# Fitting a nanobody to FliW

How can a binder cover greasy side chains when acidic ones lie right beside them? This site on the flagellar assembly factor FliW, from Paenibacillaceae, mixes isoleucine, leucine and phenylalanine with loop glutamates and an aspartate. Hydrophobic surface benefits from burial, while carboxylates need water or polar partners.

FliW sequence: MITMLHDVTIQLQGSILGFEAHNEYRIDVIEENDQFANLQSIEDPNISFLVTSPFSFHEQYVFELEESIKSTLQVESQEEVAVLAIVTIHEKFMESTMNLLAPIVINTKSLIGRQIVLPPDSGYKTSEPLFAPISKESGE

Starting nanobody: QLQLVESGGGLVQAGGSLRLSCTASGSSKSMGWFRQGPGKEREFVAVIFVRSGITYYVDSVKGRFTISRDNAKNTLYLQMNSLKSEDTAVYYCAAAVRRPLRFDYWGKGTRVTVSS

Predicted starting complex, target first:
């Protein structure tokens, strides 16, 4: 899924919060198995984001797209939608997170996408753990 | 079994520069630098993804430190400029072999002391 976007430029239309002046991003896949990619602003070489496919880390991740969003992204019932979550690497590395509350949703055919914010009662957070919690004893 | 050997640590005055090296005995998906200051937990400094060359840094070193790699020598570097006293730490080289952010292999560290 994420590999279909390698070397592709997508239009995010200023939708990333705090980065409204940045509309075009190139996606460079870093690791296909763990679905990591770099999301590089075309407008500013100093602006980039580490992103992942959230389904690789959270199999039950699910949400509905509002009709207004489907219309804006030109999503049809037969089109495949890609989802990316912004990763934050923390100084305490095992505390690194992914933003599941505000995913980036991309129509892989139109190459139009947006960062959307899910309803607060969805149960997802901006700082969801990236690493599995079951064996998190030491601060490696 | 991957082995990592750091070198290049030492004593340097604030505002100075130092370059750390880490020689690896084999290949990996990503390599990184971590550091542990006096009385602190080990913390992330920088990572490089080996195939892409893409890098990420902790905010406190961004613009001052540069991570790089010589693929032919299997050697990771950390160029540290504009050093501050809070950069004083033991610096560890780490490698992720199977998963790019799962650092399974660690060097023994090289000590950096920044004097005022």
């Amino acid at each position: 899924m994420i590999t279909m976007l390698h070397d592709v430029t997508i239009q995010l239309q200023g939708s990333i919060l705090g980065f409204e002046a940045h509309n075009e991003y190139r996606i460079d896949v870093i690791e296909e198995n763990d679905q990591f990619a770099n999301l590089q602003s075309i407008e500013d070489p100093n602006i980039s984001f580490l992103v992942t496919s959230p389904f690789s880390f959270h199999e039950q991740y699910v949400f509905e797209l509002e009709e207004s969003i489907k219309s804006t992204l030109q999503v049809e019932s037969q089109e495949e939608v890609a989802v990316l979550a912004i990763v934050t690497i923390h100084e305490k590395f095992m505390e690194s997170t992914m933003n599941l509350l505000a995913p980036i949703v991309i129509n892989t055919k139109s190459l139009i996408g947006r960062q959307i914010v899910l309803p607060p009662d969805s149960g997802y957070k901006t700082s969801e753990p990236l690493f599995a919690p079951i064996s998190k004893e030491s601060g490696e | 079994q991957l082995q990592l050997v750091e070198s290049g640590g030492g004593l340097v005055q604030a505002g100075g520069s130092l370059r750390l090296s880490c020689t690896a005995s084999g290949s990996s998906k990503s390599m990184g630098w971590f550091r542990q200051g006096p009385g602190k937990e080990r913390e992330f400094v920088a990572v490089i993804f080996v195939r892409s060359g893409i890098t990420y840094y902790v905010d406190s070193v961004k613009g001052r430190f540069t991570i790089s790699r010589d693929n032919a020598k299997n050697t990771l570097y950390l160029q540290m400029n504009s050093l501050k006293s809070e950069d004083t730490a033991v610096y560890y080289c780490a490698a992720a072999v199977r998963r790019p952010l799962r650092f399974d292999y660690w060097g023994k560290g090289t000590r950096v002391t920044v004097s005022s």

All structures and binding outcomes here come from computation, not from experiments. Residues are numbered sequentially along each chain, without an antibody numbering scheme. Each step mutates the parent, the best nanobody so far, and is compared with it.

## Step 1: F49L/I54Y

What happens when position 49 loses a ring and position 54 gains one? The variant is predicted to bind far worse. In the parent, nanobody F49 and I54 both rest against target I30, and I54 also meets target N38. The variant cannot be placed reliably on FliW, so whether leucine is too small or tyrosine too bulky or polar stays open.

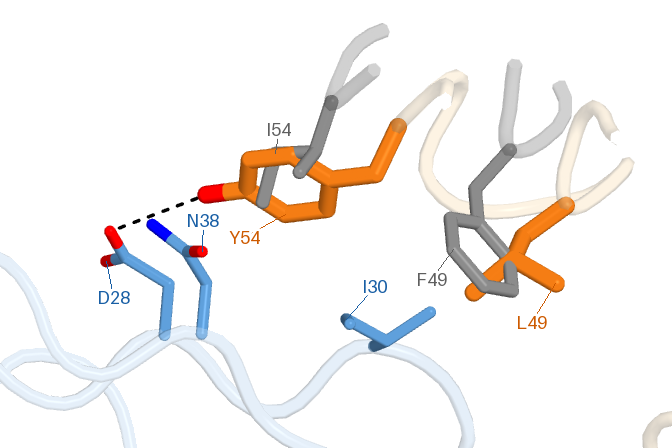
F49L/I54Y near target D28, I30 and N38, with old side chains in gray, new ones in orange and target residues in blue. Dashes in these pictures mark polar contacts in a single prediction; only those that persist from model to model count as bonds in the text.

## Step 2: Y56I

Can isoleucine stand in for Y56? By the model, this nanobody is far less likely to bind. Y56 lies against target L50 and hydrogen-bonds to target N38. No dependable arrangement emerges with isoleucine, which probably lacks the reach and polar tip needed here.

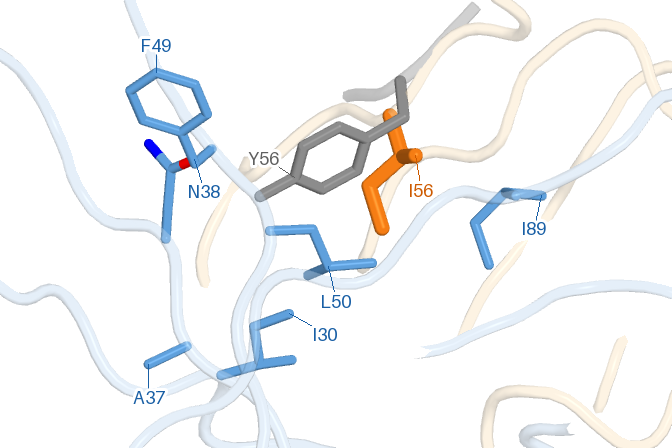
Y56I among target N38, L50 and I89.

## Step 3: V50N/S52I

What comes of making position 50 polar and position 52 hydrophobic? The pair is predicted to stabilize the complex and is carried forward. S52 only grazes target I30, whereas I52 settles against it. Nanobody R51 gains hydrogen bonds to the backbone of target V29 and I30, although L101 loses contact with target F131. Position 50 has no lasting contact before or after, so the gain plausibly arises around 51 and 52.

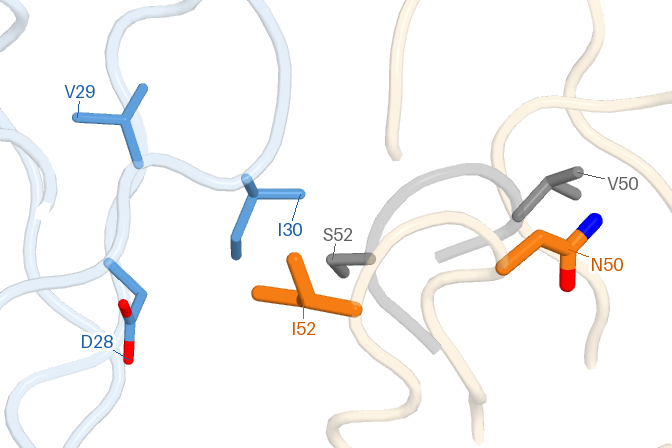
V50N/S52I beside target D28, V29 and I30.

## Step 4: K29H

Does histidine serve in place of K29? The mutant is predicted to bind worse, so lysine stays. K29 lies along target E31, which histidine hardly reaches. A long, positive side chain probably suits this acidic loop better than a shorter, mostly neutral ring.

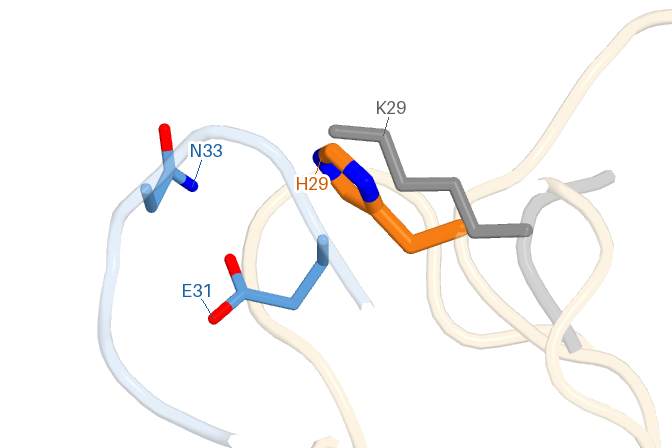
K29H near target E31 and N33.

## Step 5: K29A/L101A

What if K29 and L101 both shrink to alanine? This is predicted to destabilize the complex severely. In the parent, K29 meets target E31 and L101 nestles against target F36 and F93. The variant has no trustworthy placement. Methyl groups are presumably too short to keep those contacts, though the loss cannot be divided between the mutations.

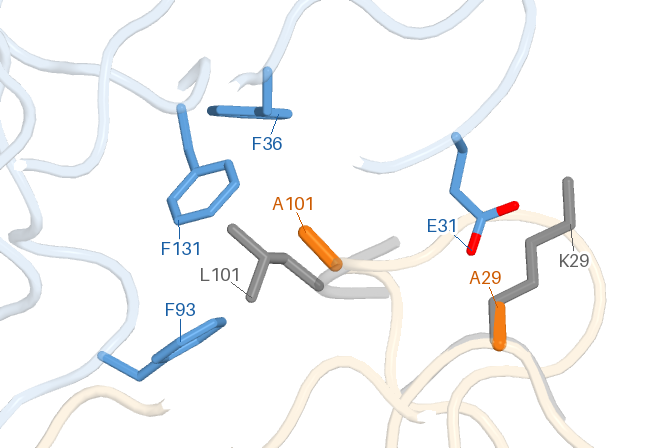
K29A/L101A laid onto the parent's pose, with target E31, F36, F93 and F131.

## Step 6: R51V/F103N

How does the nanobody fare with valine at 51 and asparagine at 103? It is predicted to bind far worse. V51 loses arginine's hydrogen bonds to the backbone of target V29 and I30 and merely brushes target E31. Where F103 sits against target F93, N103 only skims that ring and target E140. A new salt bridge from K29 to target D34 apparently cannot offset these losses.

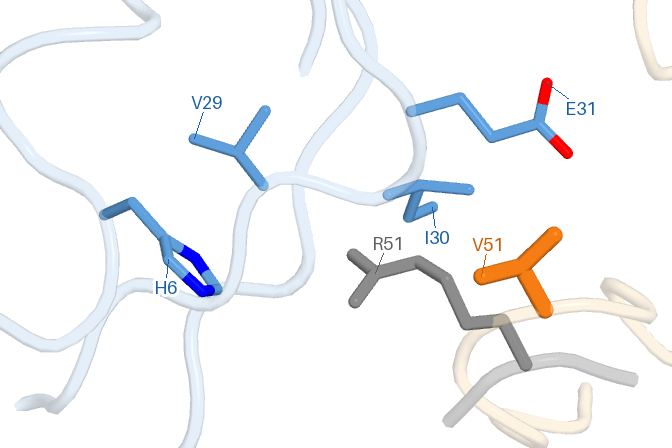
R51V near target H6, V29, I30 and E31.

## Step 7: I52T/I54F

What do threonine at 52 and phenylalanine at 54 do together? They make binding more likely, by the model, and this variant becomes the parent. T52 keeps the contact with target I30. While I54 touches only target N38, F54 also spans target I30 and L50, plausibly covering more hydrophobic surface. Y56 shifts its hydrogen bond from target N38 to the backbone of target I89, and S60 gains one to target E91. Neither mutation can be credited alone.

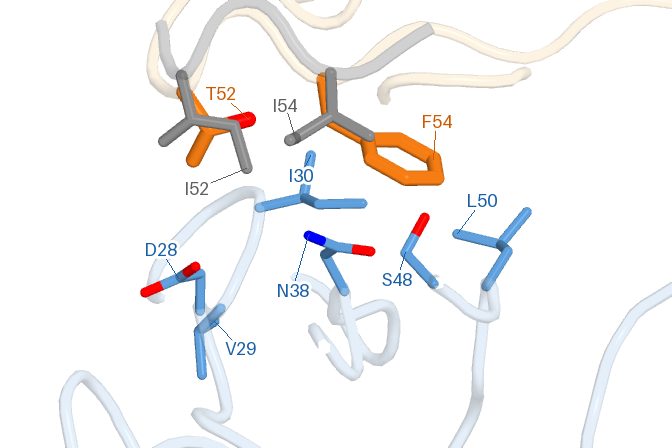
I52T/I54F with target I30, N38 and L50.

## Step 8: K29H/Y56S

What follows when histidine at 29 accompanies serine at 56? Predicted binding is far worse. The parent's K29 forms a salt bridge with target E31, and its Y56 contacts target L50 and I89. The model finds no convincing fit for the variant. K29H was already unfavorable alone, and serine's hydroxyl probably cannot reach the target backbone as tyrosine's does.

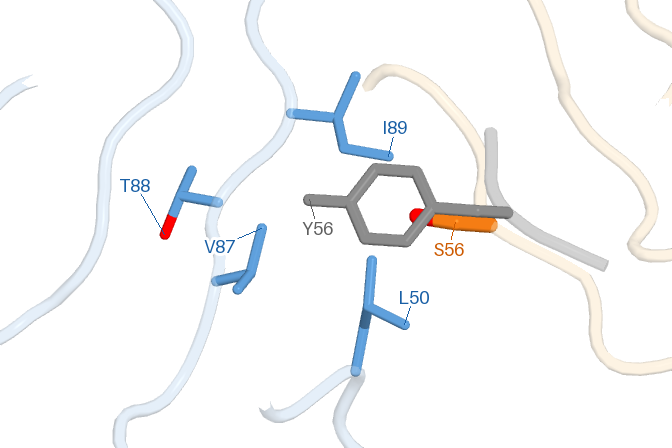
Y56S near target L50, V87, T88 and I89.

## Step 9: N50V

Does returning position 50 to valine matter? Predicted binding is essentially unchanged, and the parent keeps N50. Neither residue makes a persistent contact with FliW. This suggests that S52I drove the gain in step 3, although the neighboring residues have since changed.

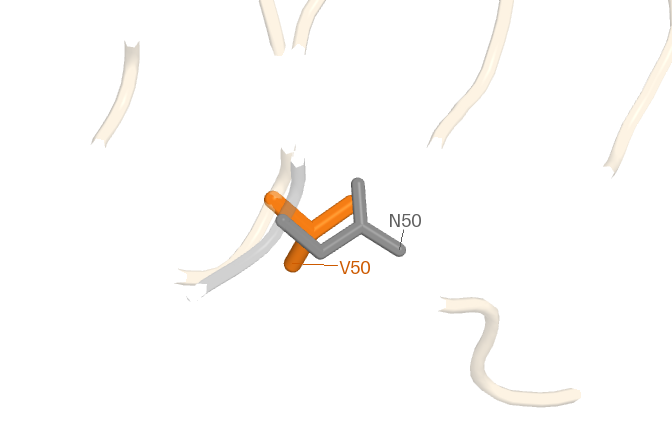
N50V, with no target residue close enough to be drawn.

## Step 10: R99G

What happens when glycine replaces R99? The mutant is predicted to bind better and becomes the parent. Neither residue steadily touches FliW, so direct contacts do not explain the result. Glycine might let the loop carrying nanobody P100 and L101 settle more comfortably, but that is conjecture.

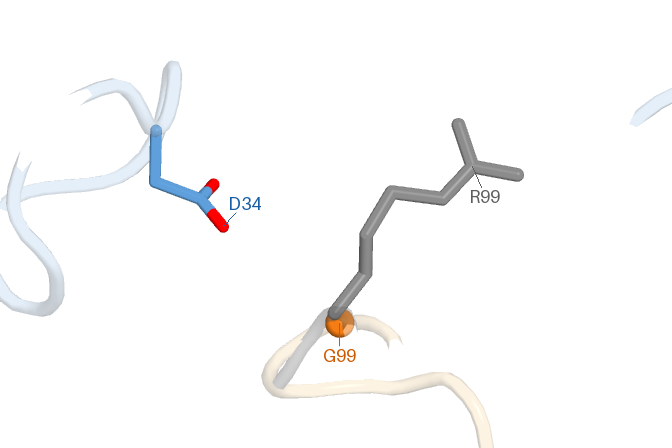
R99G with target D34.

## Step 11: F103S

Can a small polar residue take over from F103? Serine is predicted to destabilize the complex greatly. F103 rests against target F93, and without it the model cannot settle on a bound arrangement. Together with step 6, this points to a need for hydrophobic bulk at 103.

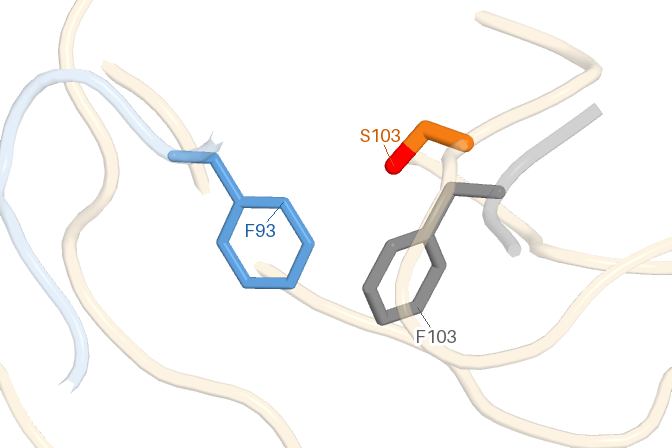
F103S beside target F93.

## Step 12: F49W/Y56R

How do tryptophan at 49 and arginine at 56 perform? The model makes this variant less likely to bind. W49 keeps the contacts with target I30 and L50. R56 still meets target L50 and I89, but loses target T88 and trades the hydrogen bond to the I89 backbone for bonds to target N38 and the backbone of target F49.

Elsewhere, R51 gains a hydrogen bond to the backbone of target I30, F54 exchanges target L50 for D28, and L101 loses target I89. The added polar bonds seem not to repay the lost hydrophobic packing.

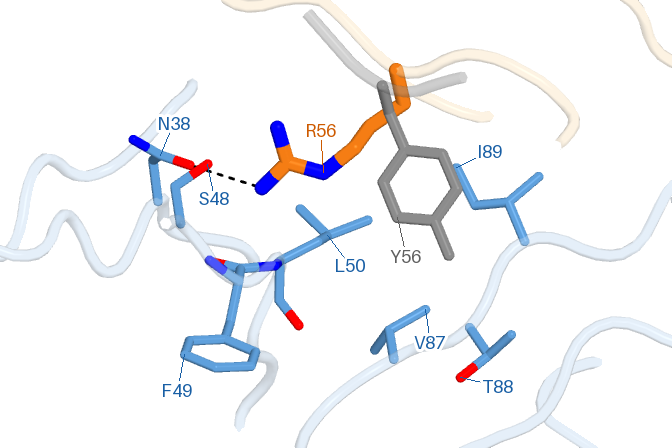
Y56R among target N38, F49, L50, T88 and I89.

## Step 13: K29Y/Y56W

What about tyrosine at 29 with tryptophan at 56? The pair is predicted to bind far worse. The parent's K29 touches target E31, while Y56 fits against target L50, T88 and I89. The variant's position on FliW is too uncertain to read contacts from. Lost charge at 29, or extra bulk and a missing hydroxyl at 56, could be responsible.

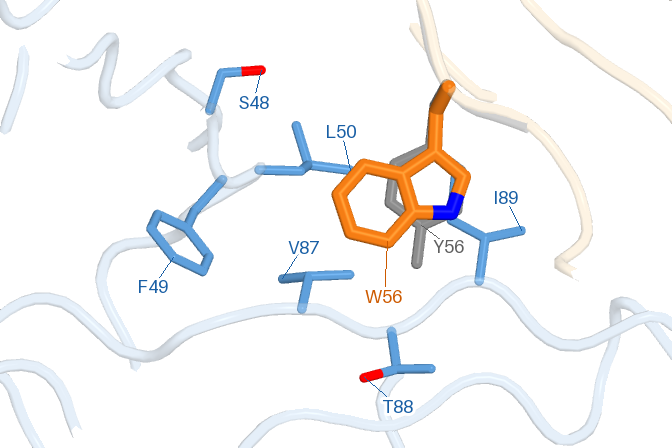
Y56W laid onto the parent's pose, near target L50, T88 and I89.

## Step 14: K29F/F49I

How does the interface respond to phenylalanine at 29 and isoleucine at 49? The complex is predicted to be much less stable. F29 still lies against target E31 but offers it no positive charge. I49 keeps target I30 and loses target L50. Either change could contribute, and a retained contact need not be a chemically suitable one.

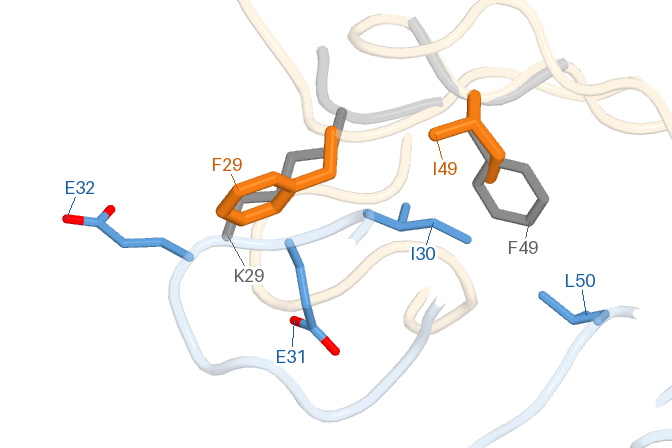
K29F/F49I with target I30, E31, E32 and L50.

## Step 15: P100I/L101T

Can isoleucine and threonine replace P100 and L101? Binding becomes far less likely, by the model. P100 meets target I30 and D34, and L101 sits among target F36, I89, F93 and F131. No reliable complex emerges for the variant. Removing proline may loosen the loop, and threonine is probably too short and polar for that hydrophobic cluster.

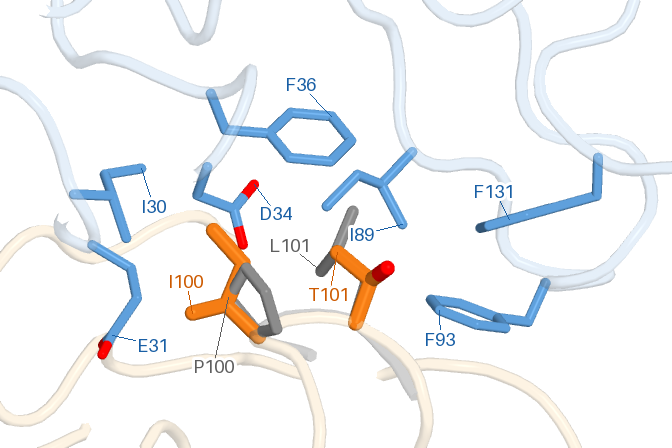
P100I/L101T laid onto the parent's pose, with target I30, D34, F36, I89, F93 and F131.

## The resulting nanobody

The best design comes from step 10. It carries V50N/S52T/I54F/R99G relative to the start and is predicted to bind far better, with a confidently modelled interface.

Final sequence: QLQLVESGGGLVQAGGSLRLSCTASGSSKSMGWFRQGPGKEREFVAVIFNRTGFTYYVDSVKGRFTISRDNAKNTLYLQMNSLKSEDTAVYYCAAAVRGPLRFDYWGKGTRVTVSS

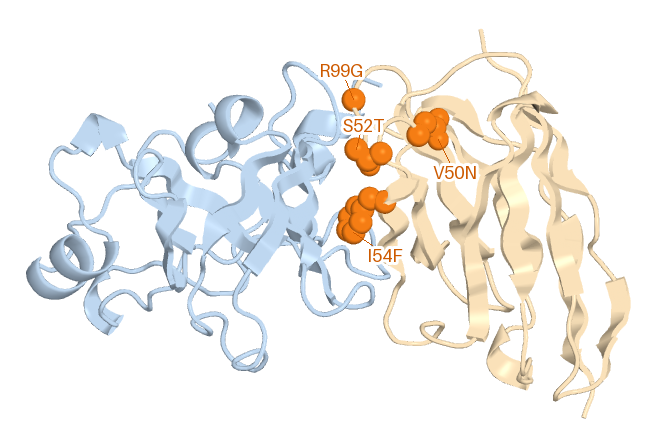
The whole final complex, with FliW in pale blue, the nanobody in pale orange and side chains that differ from the start as orange spheres.

## What FliW wants from a binder

The predictions favor hydrophobic cover around target F93. Nanobody F103 and L101 supply it, alongside F34 and F44, which were never varied. Across target I30, N38 and L50, they favor phenylalanine at nanobody positions 49 and 54, with T52 beside them. Tyrosine is preferred at 56, where it both packs and hydrogen-bonds to the backbone of target I89.

Among the polar contacts, the favored design keeps K29 beside target E31 and R51 bonded to the backbone of target V29, while S60 and the F44 backbone hydrogen-bond to target E91. Glycine is preferred to arginine at 99, next to a retained P100, and position 50 accepts asparagine or valine.

The predictions argue most directly against isoleucine at 56, serine at 103 and histidine at 29. On the weaker evidence of paired mutations, they also discourage shrinking L101, replacing F49, R51 or P100, and every other substitution tried at 29 and 56.